# A nanobody against the putative HNH nuclease YajD

A surface that mixes arginine and lysine with exposed hydrophobic groups poses an awkward problem: a binder has to cover the nonpolar atoms while leaving each charge either a partner or access to water. This largely helical site on YajD, a putative HNH nuclease from Bacillales, presented that problem to a 112-residue nanobody. All structures and outcomes here were computed, not measured.

Target sequence: MNFYKLKIWKNKRVKVLKRDSYECQECKRYGRNRTATTVHHCNPLETHPQWRLESWNLLSLCTTCHDKMHDRNNNVLTTLGEYWRERVTKVSPLPRNISTKQQRTEEEDLFQ

Starting nanobody: EVQLVESGGGLVQAGGSLRLSCVASGISLKNAWLAWYRQPPGNERDWVATIIGSNTYYADSVKGRFTVSRDNAKNTLYLQMNSLEPEDTATYYCWDLIRDIWGQGTLVTVSS

Modelled complex:
Amino acid sequence: MNFYKLKIWKNKRVKVLKRDSYECQECKRYGRNRTATTVHHCNPLETHPQWRLESWNLLSLCTTCHDKMHDRNNNVLTTLGEYWRERVTKVSPLPRNISTKQQRTEEEDLFQ
Amino acid sequence: EVQLVESGGGLVQAGGSLRLSCVASGISLKNAWLAWYRQPPGNERDWVATIIGSNTYYADSVKGRFTVSRDNAKNTLYLQMNSLEPEDTATYYCWDLIRDIWGQGTLVTVSS
Repeated sequence: MNFYKLKIWKNKRVKVLKRDSYECQECKRYGRNRTATTVHHCNPLETHPQWRLESWNLLSLCTTCHDKMHDRNNNVLTTLGEYWRERVTKVSPLPRNISTKQQRTEEEDLFQ
Repeated sequence: EVQLVESGGGLVQAGGSLRLSCVASGISLKNAWLAWYRQPPGNERDWVATIIGSNTYYADSVKGRFTVSRDNAKNTLYLQMNSLEPEDTATYYCWDLIRDIWGQGTLVTVSS
């Protein structure tokens, strides 16, 4: 079933848009006011399905800014998309790294 | 111009309480994504708490002791800190995540 057609998503989308006053948050970052029409998963649905309904992972964007988040040719986030992914993760209730050494070791294990 | 100004820091005995305030001017905090960070002496800034809409999130080290809240009428973010420990000694900063604006900080010193 397509997640974006589910009632639980449609309800969550509306709640997020209302939370953000229907304003594009990327445009707001530059002091601009533009209507949001899309709710973006900063940590993408495909890689982090466990966060698909988490308010801290959901960002209201206008169509233009949403298109800037995705490199559709390679199915990855752009540099701007990665900027937002990193930023929202910093304020999330996720476990924080205890040390840089521990974090690097875990990443090395994943790539081997 | 946009400013965030923290206040309410000071010297307190272990086990005591303080309430920090962060007053905004030039922007509304109503729909802002807001966080408290702290920087212990000689260390990096650590995430403390986040409020996004009606959702609140806390670092494990402060969960159950600290409460973040927002008063939209006063355009003010609060951090209520109870059962303070010497390890809570730090400069506390408020942060508007969307606009990437930090306050200047307020020093909290917890003596044993």

Residues are numbered sequentially along each chain, not by an antibody scheme.

In the starting model, the binder's CDR1 hydrogen-bonded through Asn31 and Trp33 to target Ser21 and Asp20. CDR2 lay against target Arg19, Ser55, Trp56, Val91 and Pro93, and framework residues Tyr37 and Trp47 met the target between Lys90 and Arg96. CDR3 covered target Gln25, Lys28, Trp84, Arg87 and Val91. Each variant was made from, and compared with, the best design up to that point, which I call the baseline.

## 1. I98F

In comparison to the baseline, the binder carrying I98F showed a large loss of predicted affinity. Ile98 in CDR3 had rested against target Gln25, Lys28 and Trp84. Phenylalanine kept Gln25 and Trp84 and added a backbone hydrogen bond to target Tyr83, but let go of Lys28.

Elsewhere, binder Leu97 gained contact with target Trp84, while binder Trp33 lost its hydrogen bond to Asp20 and binder Trp47 its packing against Val91. I would infer that the ring was accommodated only by unsettling the rest of the interface.

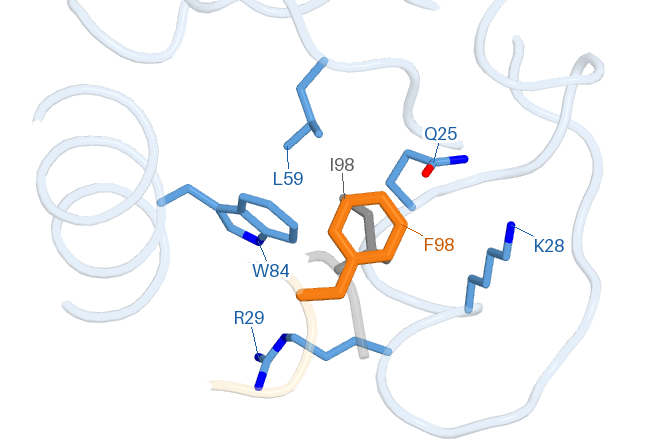
I98F, with the old side chain in gray, the new one in orange, and target Gln25, Lys28, Arg29, Leu59 and Trp84 in blue. Here and below, any dashes link polar atoms that lie close in one sampled model; the description keeps to bonds found in a majority of the models.

## 2. R99S

Relative to the baseline, R99S made the nanobody a poorer predicted binder. Arg99 in CDR3 had put a positive charge near target Lys28, but had also packed against it. Serine removed both the repulsion and the packing, and only grazed target Arg87. Binder Leu97 again picked up target Trp84. The long side chain's contact was probably worth more than any relief from like charges.

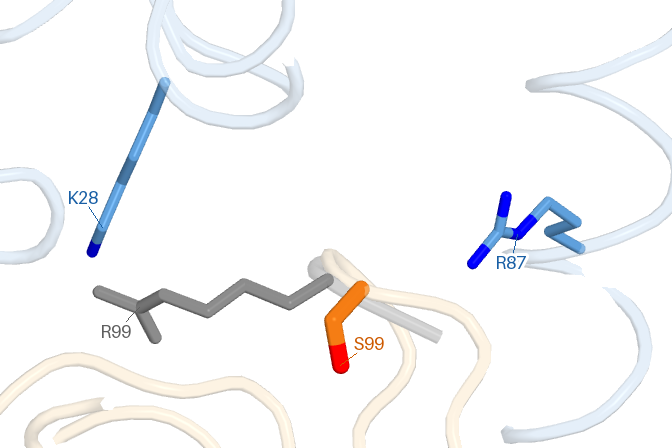
R99S beside target Lys28 and Arg87.

## 3. I52Y, N55H, W95D and D100E

Together, I52Y, N55H, W95D and D100E made predicted binding much weaker. In CDR2, Ile52 had lain against target Arg19 and Trp56, and Asn55 had hydrogen-bonded to target Ser55. In CDR3, Trp95 had covered target Arg87 and Val91, and Asp100 had formed a salt bridge with that arginine.

The variant could not be placed reliably on the target. Trading a broad indole for a small carboxylate at position 95 is a plausible cause, but the four effects could not be separated.

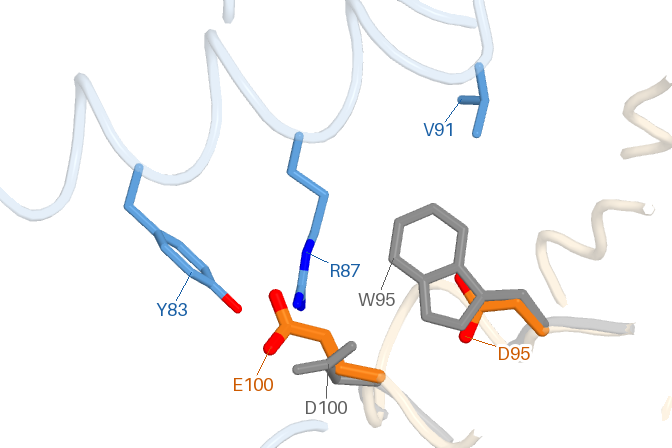
D100E and W95D laid onto the baseline pose, with target Tyr83, Arg87 and Val91.

## 4. I98D

Given I98D, the model expected greatly diminished binding. An acid near target Lys28 might look attractive, but isoleucine had been packing against that lysine as well as Gln25 and Trp84, and no convincing complex emerged with aspartate. The likely difficulty was stripping water from a carboxylate in a spot suited to hydrocarbon.

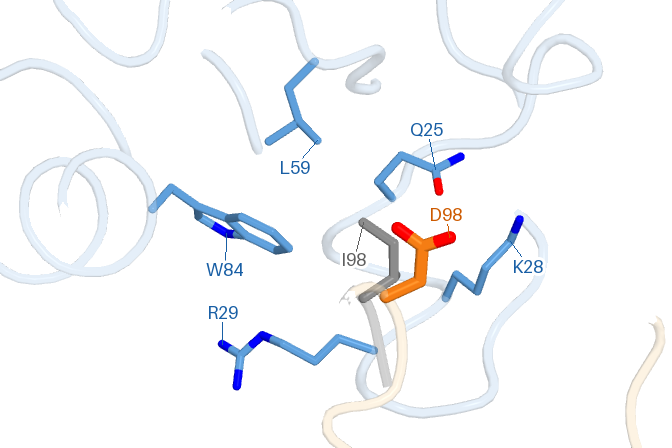
I98D superimposed on the baseline pose, among target Gln25, Lys28 and Trp84.

## 5. W33V

Compared with the baseline, the binder carrying W33V suffered a large loss of computed affinity. Trp33 in CDR1 had done two jobs, packing against target Arg19, Leu58, Leu59 and Val88 and hydrogen-bonding to Asp20. Valine has neither the reach of an indole nor a side-chain donor, which may be why the binding mode became uncertain.

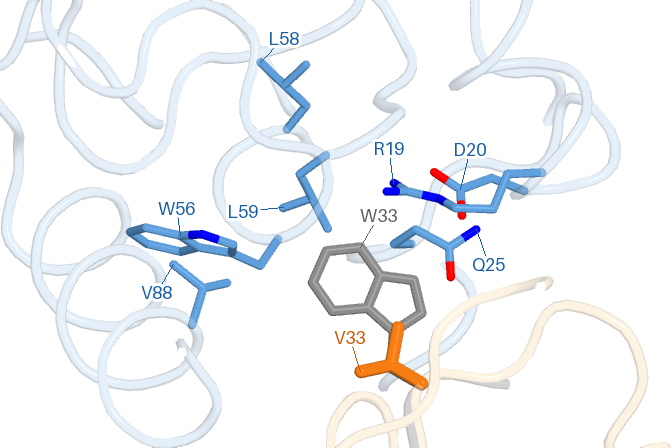
W33V laid onto the baseline pose, near target Arg19, Asp20, Leu58, Leu59 and Val88.

## 6. G53P, N55G, L97I and I98V

G53P, N55G, L97I and I98V together made the nanobody a far poorer binder in the prediction. In CDR2, Gly53 had brushed target Arg19 and Asn55 had bonded to target Ser55. In CDR3, Leu97 had met target Arg87 and Val91, next to the Ile98 contacts.

No dependable pose remained to inspect. The CDR3 changes were chemically mild, whereas adding a proline and moving a glycine could have reshaped CDR2, though this variant alone could not assign the blame.

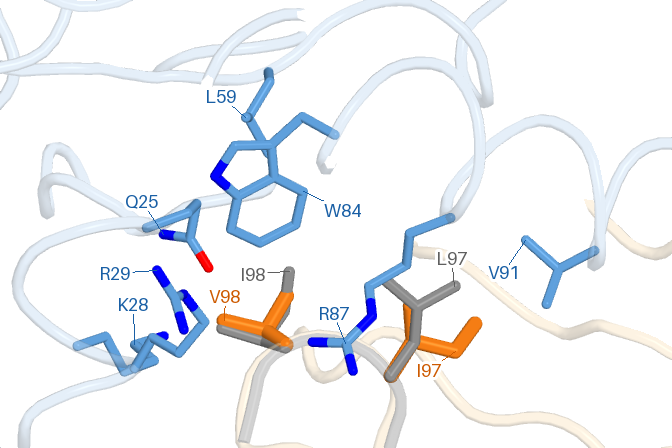
I98V and L97I overlaid on the baseline pose, with target Gln25, Lys28, Trp84, Arg87 and Val91.

## 7. I98V

On its own, I98V made predicted binding stronger. Valine, one carbon smaller, retained the packing against target Gln25, Lys28 and Trp84, and the binder's neighboring Leu97 now reached Trp84 too. The smaller branched side chain may have let CDR3 settle more comfortably. The added Leu97 contact was not a sufficient explanation, since it had also appeared with I98F and R99S. I98V was carried forward as the new baseline.

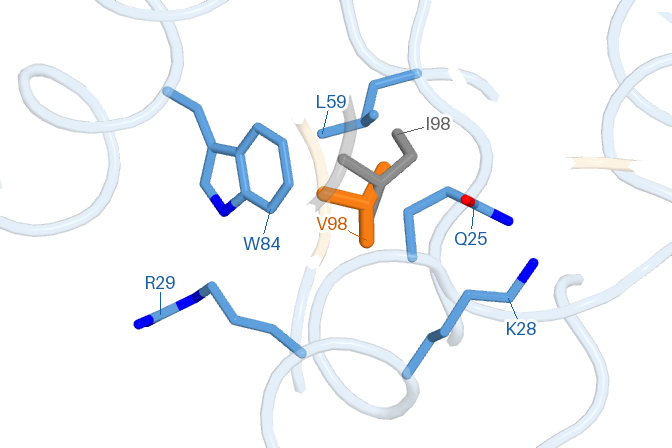
I98V against target Gln25, Lys28 and Trp84.

## 8. L97D

With L97D, the expected binding was sharply diminished. Leu97 in CDR3 had sat against target Trp84, Arg87 and Val91, with a backbone hydrogen bond to Arg87. Aspartate could in principle have paired with the arginine, but the model found no credible arrangement. As at position 98, a nearby positive charge apparently did not make a largely nonpolar niche hospitable to an acid.

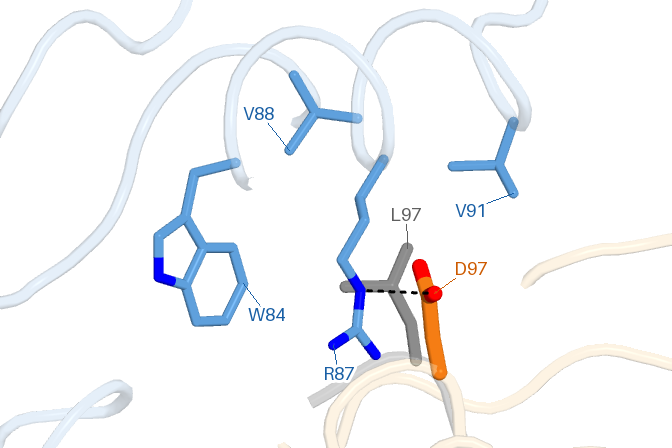
L97D with target Trp84, Arg87, Val88 and Val91.

## 9. W33D

Against the baseline, the binder carrying W33D showed a steep drop in predicted affinity. Binder Trp33 had been touching target Arg19, Leu59 and Val88 and bonding to Asp20. The variant had no well-defined pose, so the explanation rests on chemistry: aspartate removed the ring and replaced a hydrogen-bond donor with a charge likely to repel Asp20.

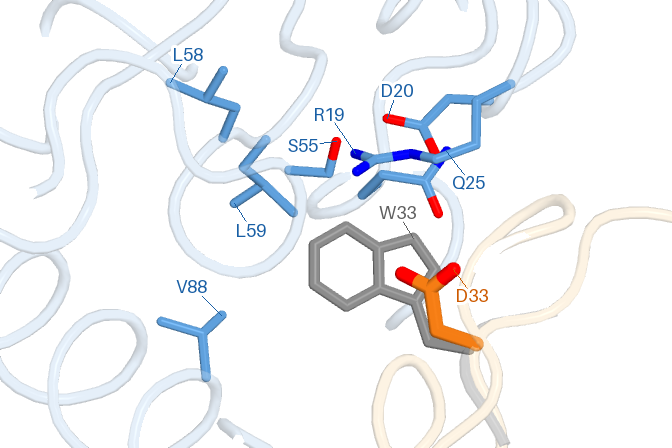
W33D placed on the baseline pose, near target Arg19, Asp20, Leu59 and Val88.

## 10. Y57L

Relative to the baseline, Y57L gave a poorer modelled binder. Leucine at this CDR2 position still touched target Trp56 and Pro93, as tyrosine had, while binder Trp47 lost contact with target Arg96. Flat aromatic rings often pair well with proline and tryptophan, so leucine may have made a worse fit to the same partners. The contacts alone did not settle the cause.

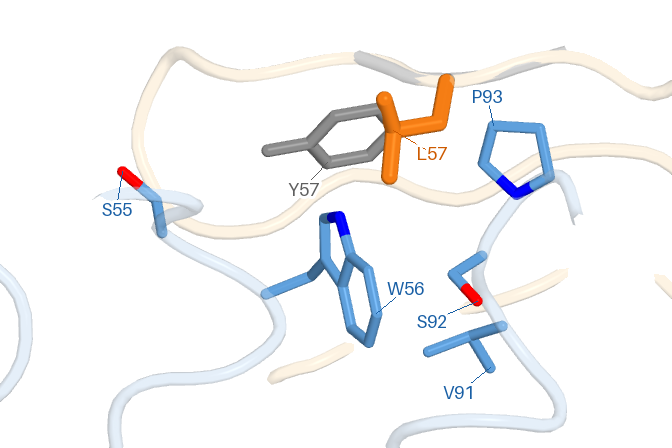
Y57L beside target Trp56 and Pro93.

## 11. G53R

G53R made computed binding much weaker. Gly53 in CDR2 had made only glancing contact with target Arg19, and with arginine there the complex could not be modelled with confidence. A bulky cation could have crowded or repelled target Lys18 and Arg19. Alternatively, the loop may have needed glycine's backbone freedom, which would also fit the variant containing G53P.

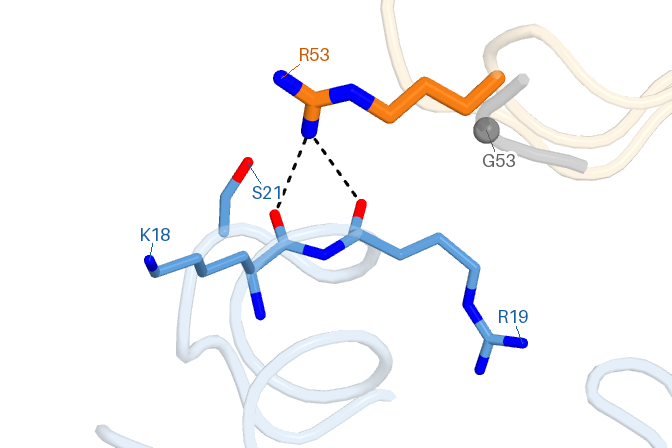
G53R near target Lys18, Arg19 and Ser21.

## 12. L97I

Given L97I, the model expected improved binding. Isoleucine preserved this CDR3 position's backbone hydrogen bond to target Arg87 and its packing against Arg87 and Val91. It gave up target Trp84, and binder Trp47 lost target Arg96, so the contacts did not explain the gain. Branching nearer the backbone may have steadied the loop.

L97I joined I98V in the baseline. Both had been present in variant 6, which points to the CDR2 changes as the source of that loss.

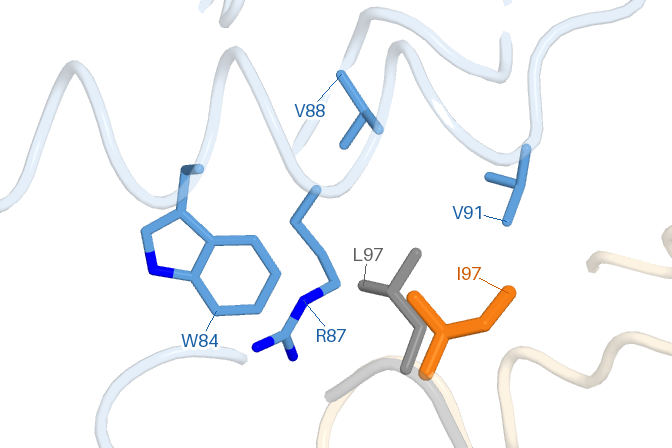
L97I among target Trp84, Arg87, Val88 and Val91.

## 13. W33H

In comparison to the new baseline, the binder carrying W33H showed essentially no change in predicted affinity. Histidine lost the tryptophan's packing against target Arg19 and Leu59 but kept the hydrogen bond to Asp20. Binder Tyr37 and Trp95 gained contacts with target Val91 and Lys90, respectively.

Set beside valine and aspartate, this suggested that a ring able to donate to Asp20 mattered more than the full bulk of an indole, although the new contacts may have compensated. Trp33 stayed.

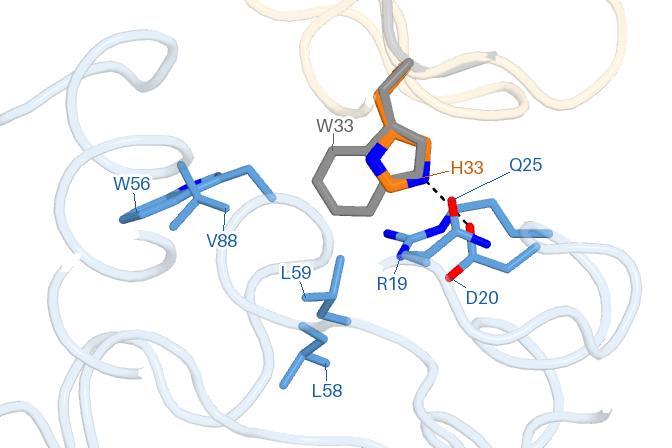
W33H with target Arg19, Asp20 and Leu59.

## 14. T50V, N55H, Y58V and D100W

T50V, N55H, Y58V and D100W made the nanobody a much poorer predicted binder. In CDR2, Thr50 had packed against target Val91 and hydrogen-bonded to its backbone, Asn55 had bonded to target Ser55, and Tyr58 had skimmed target Pro93. Asp100 in CDR3 had paired with target Arg87.

The changes removed the threonine hydroxyl, altered the asparagine and put a large ring in place of the acid. With no trustworthy pose, none could be singled out.

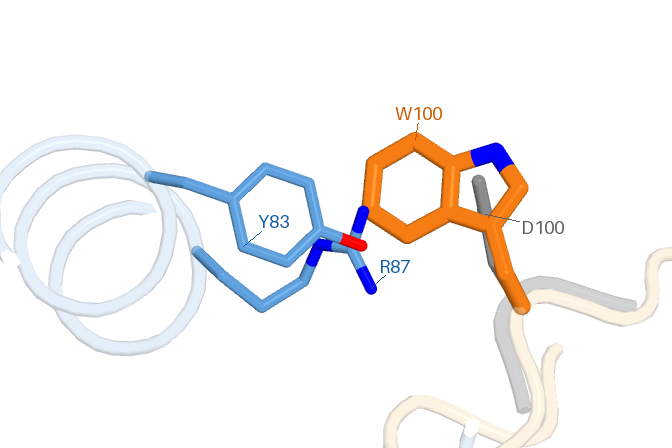
D100W laid onto the baseline pose, beside target Tyr83 and Arg87.

## 15. R99L

R99L made little difference to predicted binding. Leucine kept the CDR3 packing against target Lys28 and shed the like charge. Serine had also shed the charge, but had lost the packing and fared worse, so the useful part of Arg99 was probably its hydrocarbon stem. The baseline kept arginine at this step.

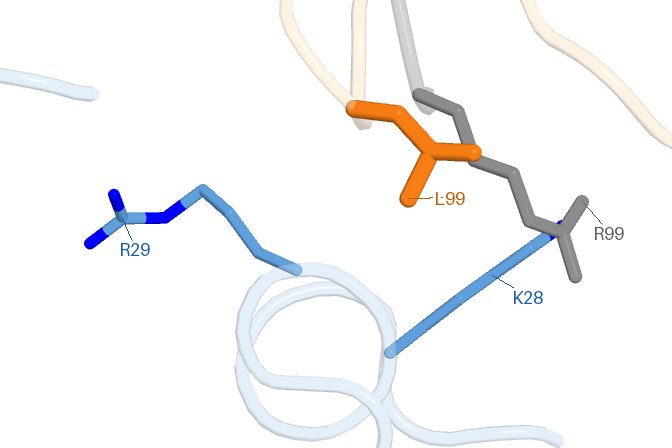
R99L next to target Lys28 and Arg29.

## 16. Y58F, V98I, R99L and D100G

With Y58F, V98I, R99L and D100G, the model expected improved binding. Phe58 in CDR2 made no consistent target contact, where tyrosine had made only a marginal one. In CDR3, the restored Ile98 packed against target Gln25 and Trp84 and gained a backbone hydrogen bond to Arg87, leaving target Lys28 to binder Leu99. Gly100 gave up the salt bridge and scarcely reached Arg87, while binder Trp47 regained target Arg96.

Glycine may have freed the loop to make the new backbone bond, but no single change could take the credit. The salt bridge was evidently dispensable in this setting. All four changes were carried forward.

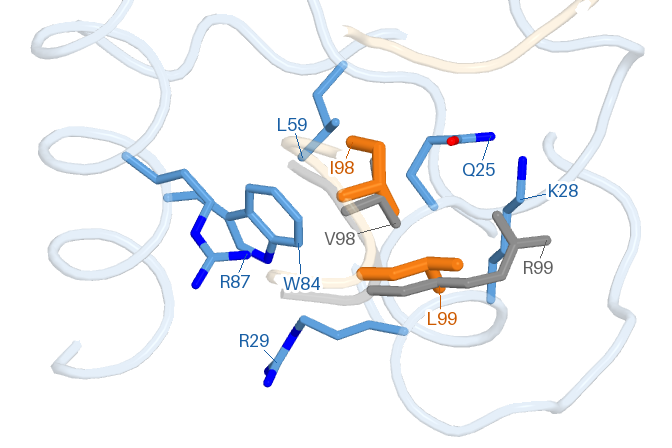
V98I and R99L with target Gln25, Lys28, Trp84 and Arg87.

## 17. I98Y

Compared with that baseline, the binder carrying I98Y showed a large loss of predicted affinity. Binder Ile98 had packed against target Gln25 and Trp84 and made the backbone bond to Arg87, whereas tyrosine left the nanobody without a reliable placement. Taken with I98F, this suggested too little room for an aromatic ring.

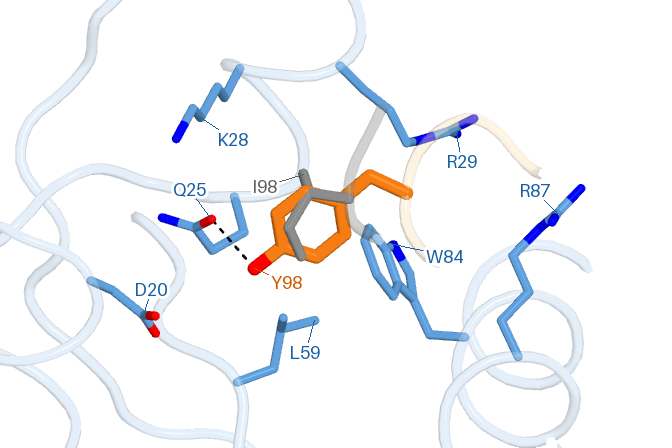
I98Y among target Gln25, Lys28, Trp84 and Arg87.

## The final design and what the target favors

The best design was variant 16, with a confidently modelled interface and far better predicted binding than the start. Its net changes were Y58F, L97I, R99L and D100G, position 98 having returned to isoleucine.

Final sequence: EVQLVESGGGLVQAGGSLRLSCVASGISLKNAWLAWYRQPPGNERDWVATIIGSNTYFADSVKGRFTVSRDNAKNTLYLQMNSLEPEDTATYYCWDIILGIWGQGTLVTVSS

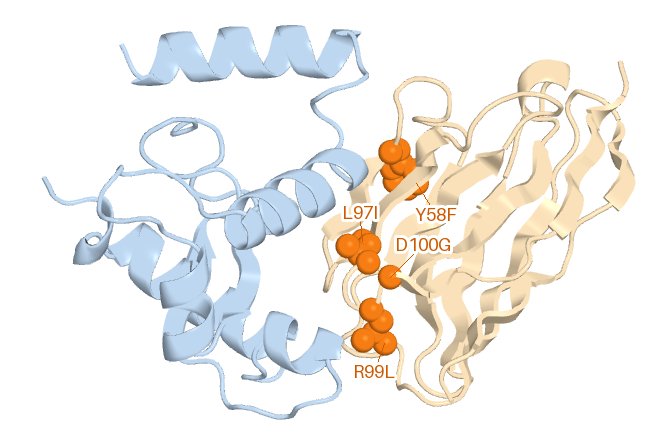
The final complex, with the target in pale blue, the binder in pale orange, and side chains that differ from the start as orange spheres.

In CDR3, the predictions favored aliphatic side chains, despite the target's positive charges. Isoleucine suited position 97, against target Arg87 and Val91. Valine or isoleucine, depending on the surrounding sequence, suited position 98, against target Gln25 and Trp84. Position 99 did best with enough length to lie along target Lys28, as leucine or arginine did.

In the other loops, they favored a hydrogen-bond-donating ring at position 33 facing target Asp20, glycine at 53, and tyrosine over leucine at 57, against target Trp56 and Pro93. Binder Asn31, Tyr37, Thr50 and Asn55 supplied further hydrogen bonds, and Trp47, Ile52 and Trp95 further packing, though none of these was changed alone.

The predictions disfavored aspartate at binder positions 33, 97 and 98, aromatic rings at 98, valine at 33, serine at 99 and arginine at 53. Beside this site's Lys28 and Arg87, they rewarded well-fitted hydrocarbon over an added opposite charge.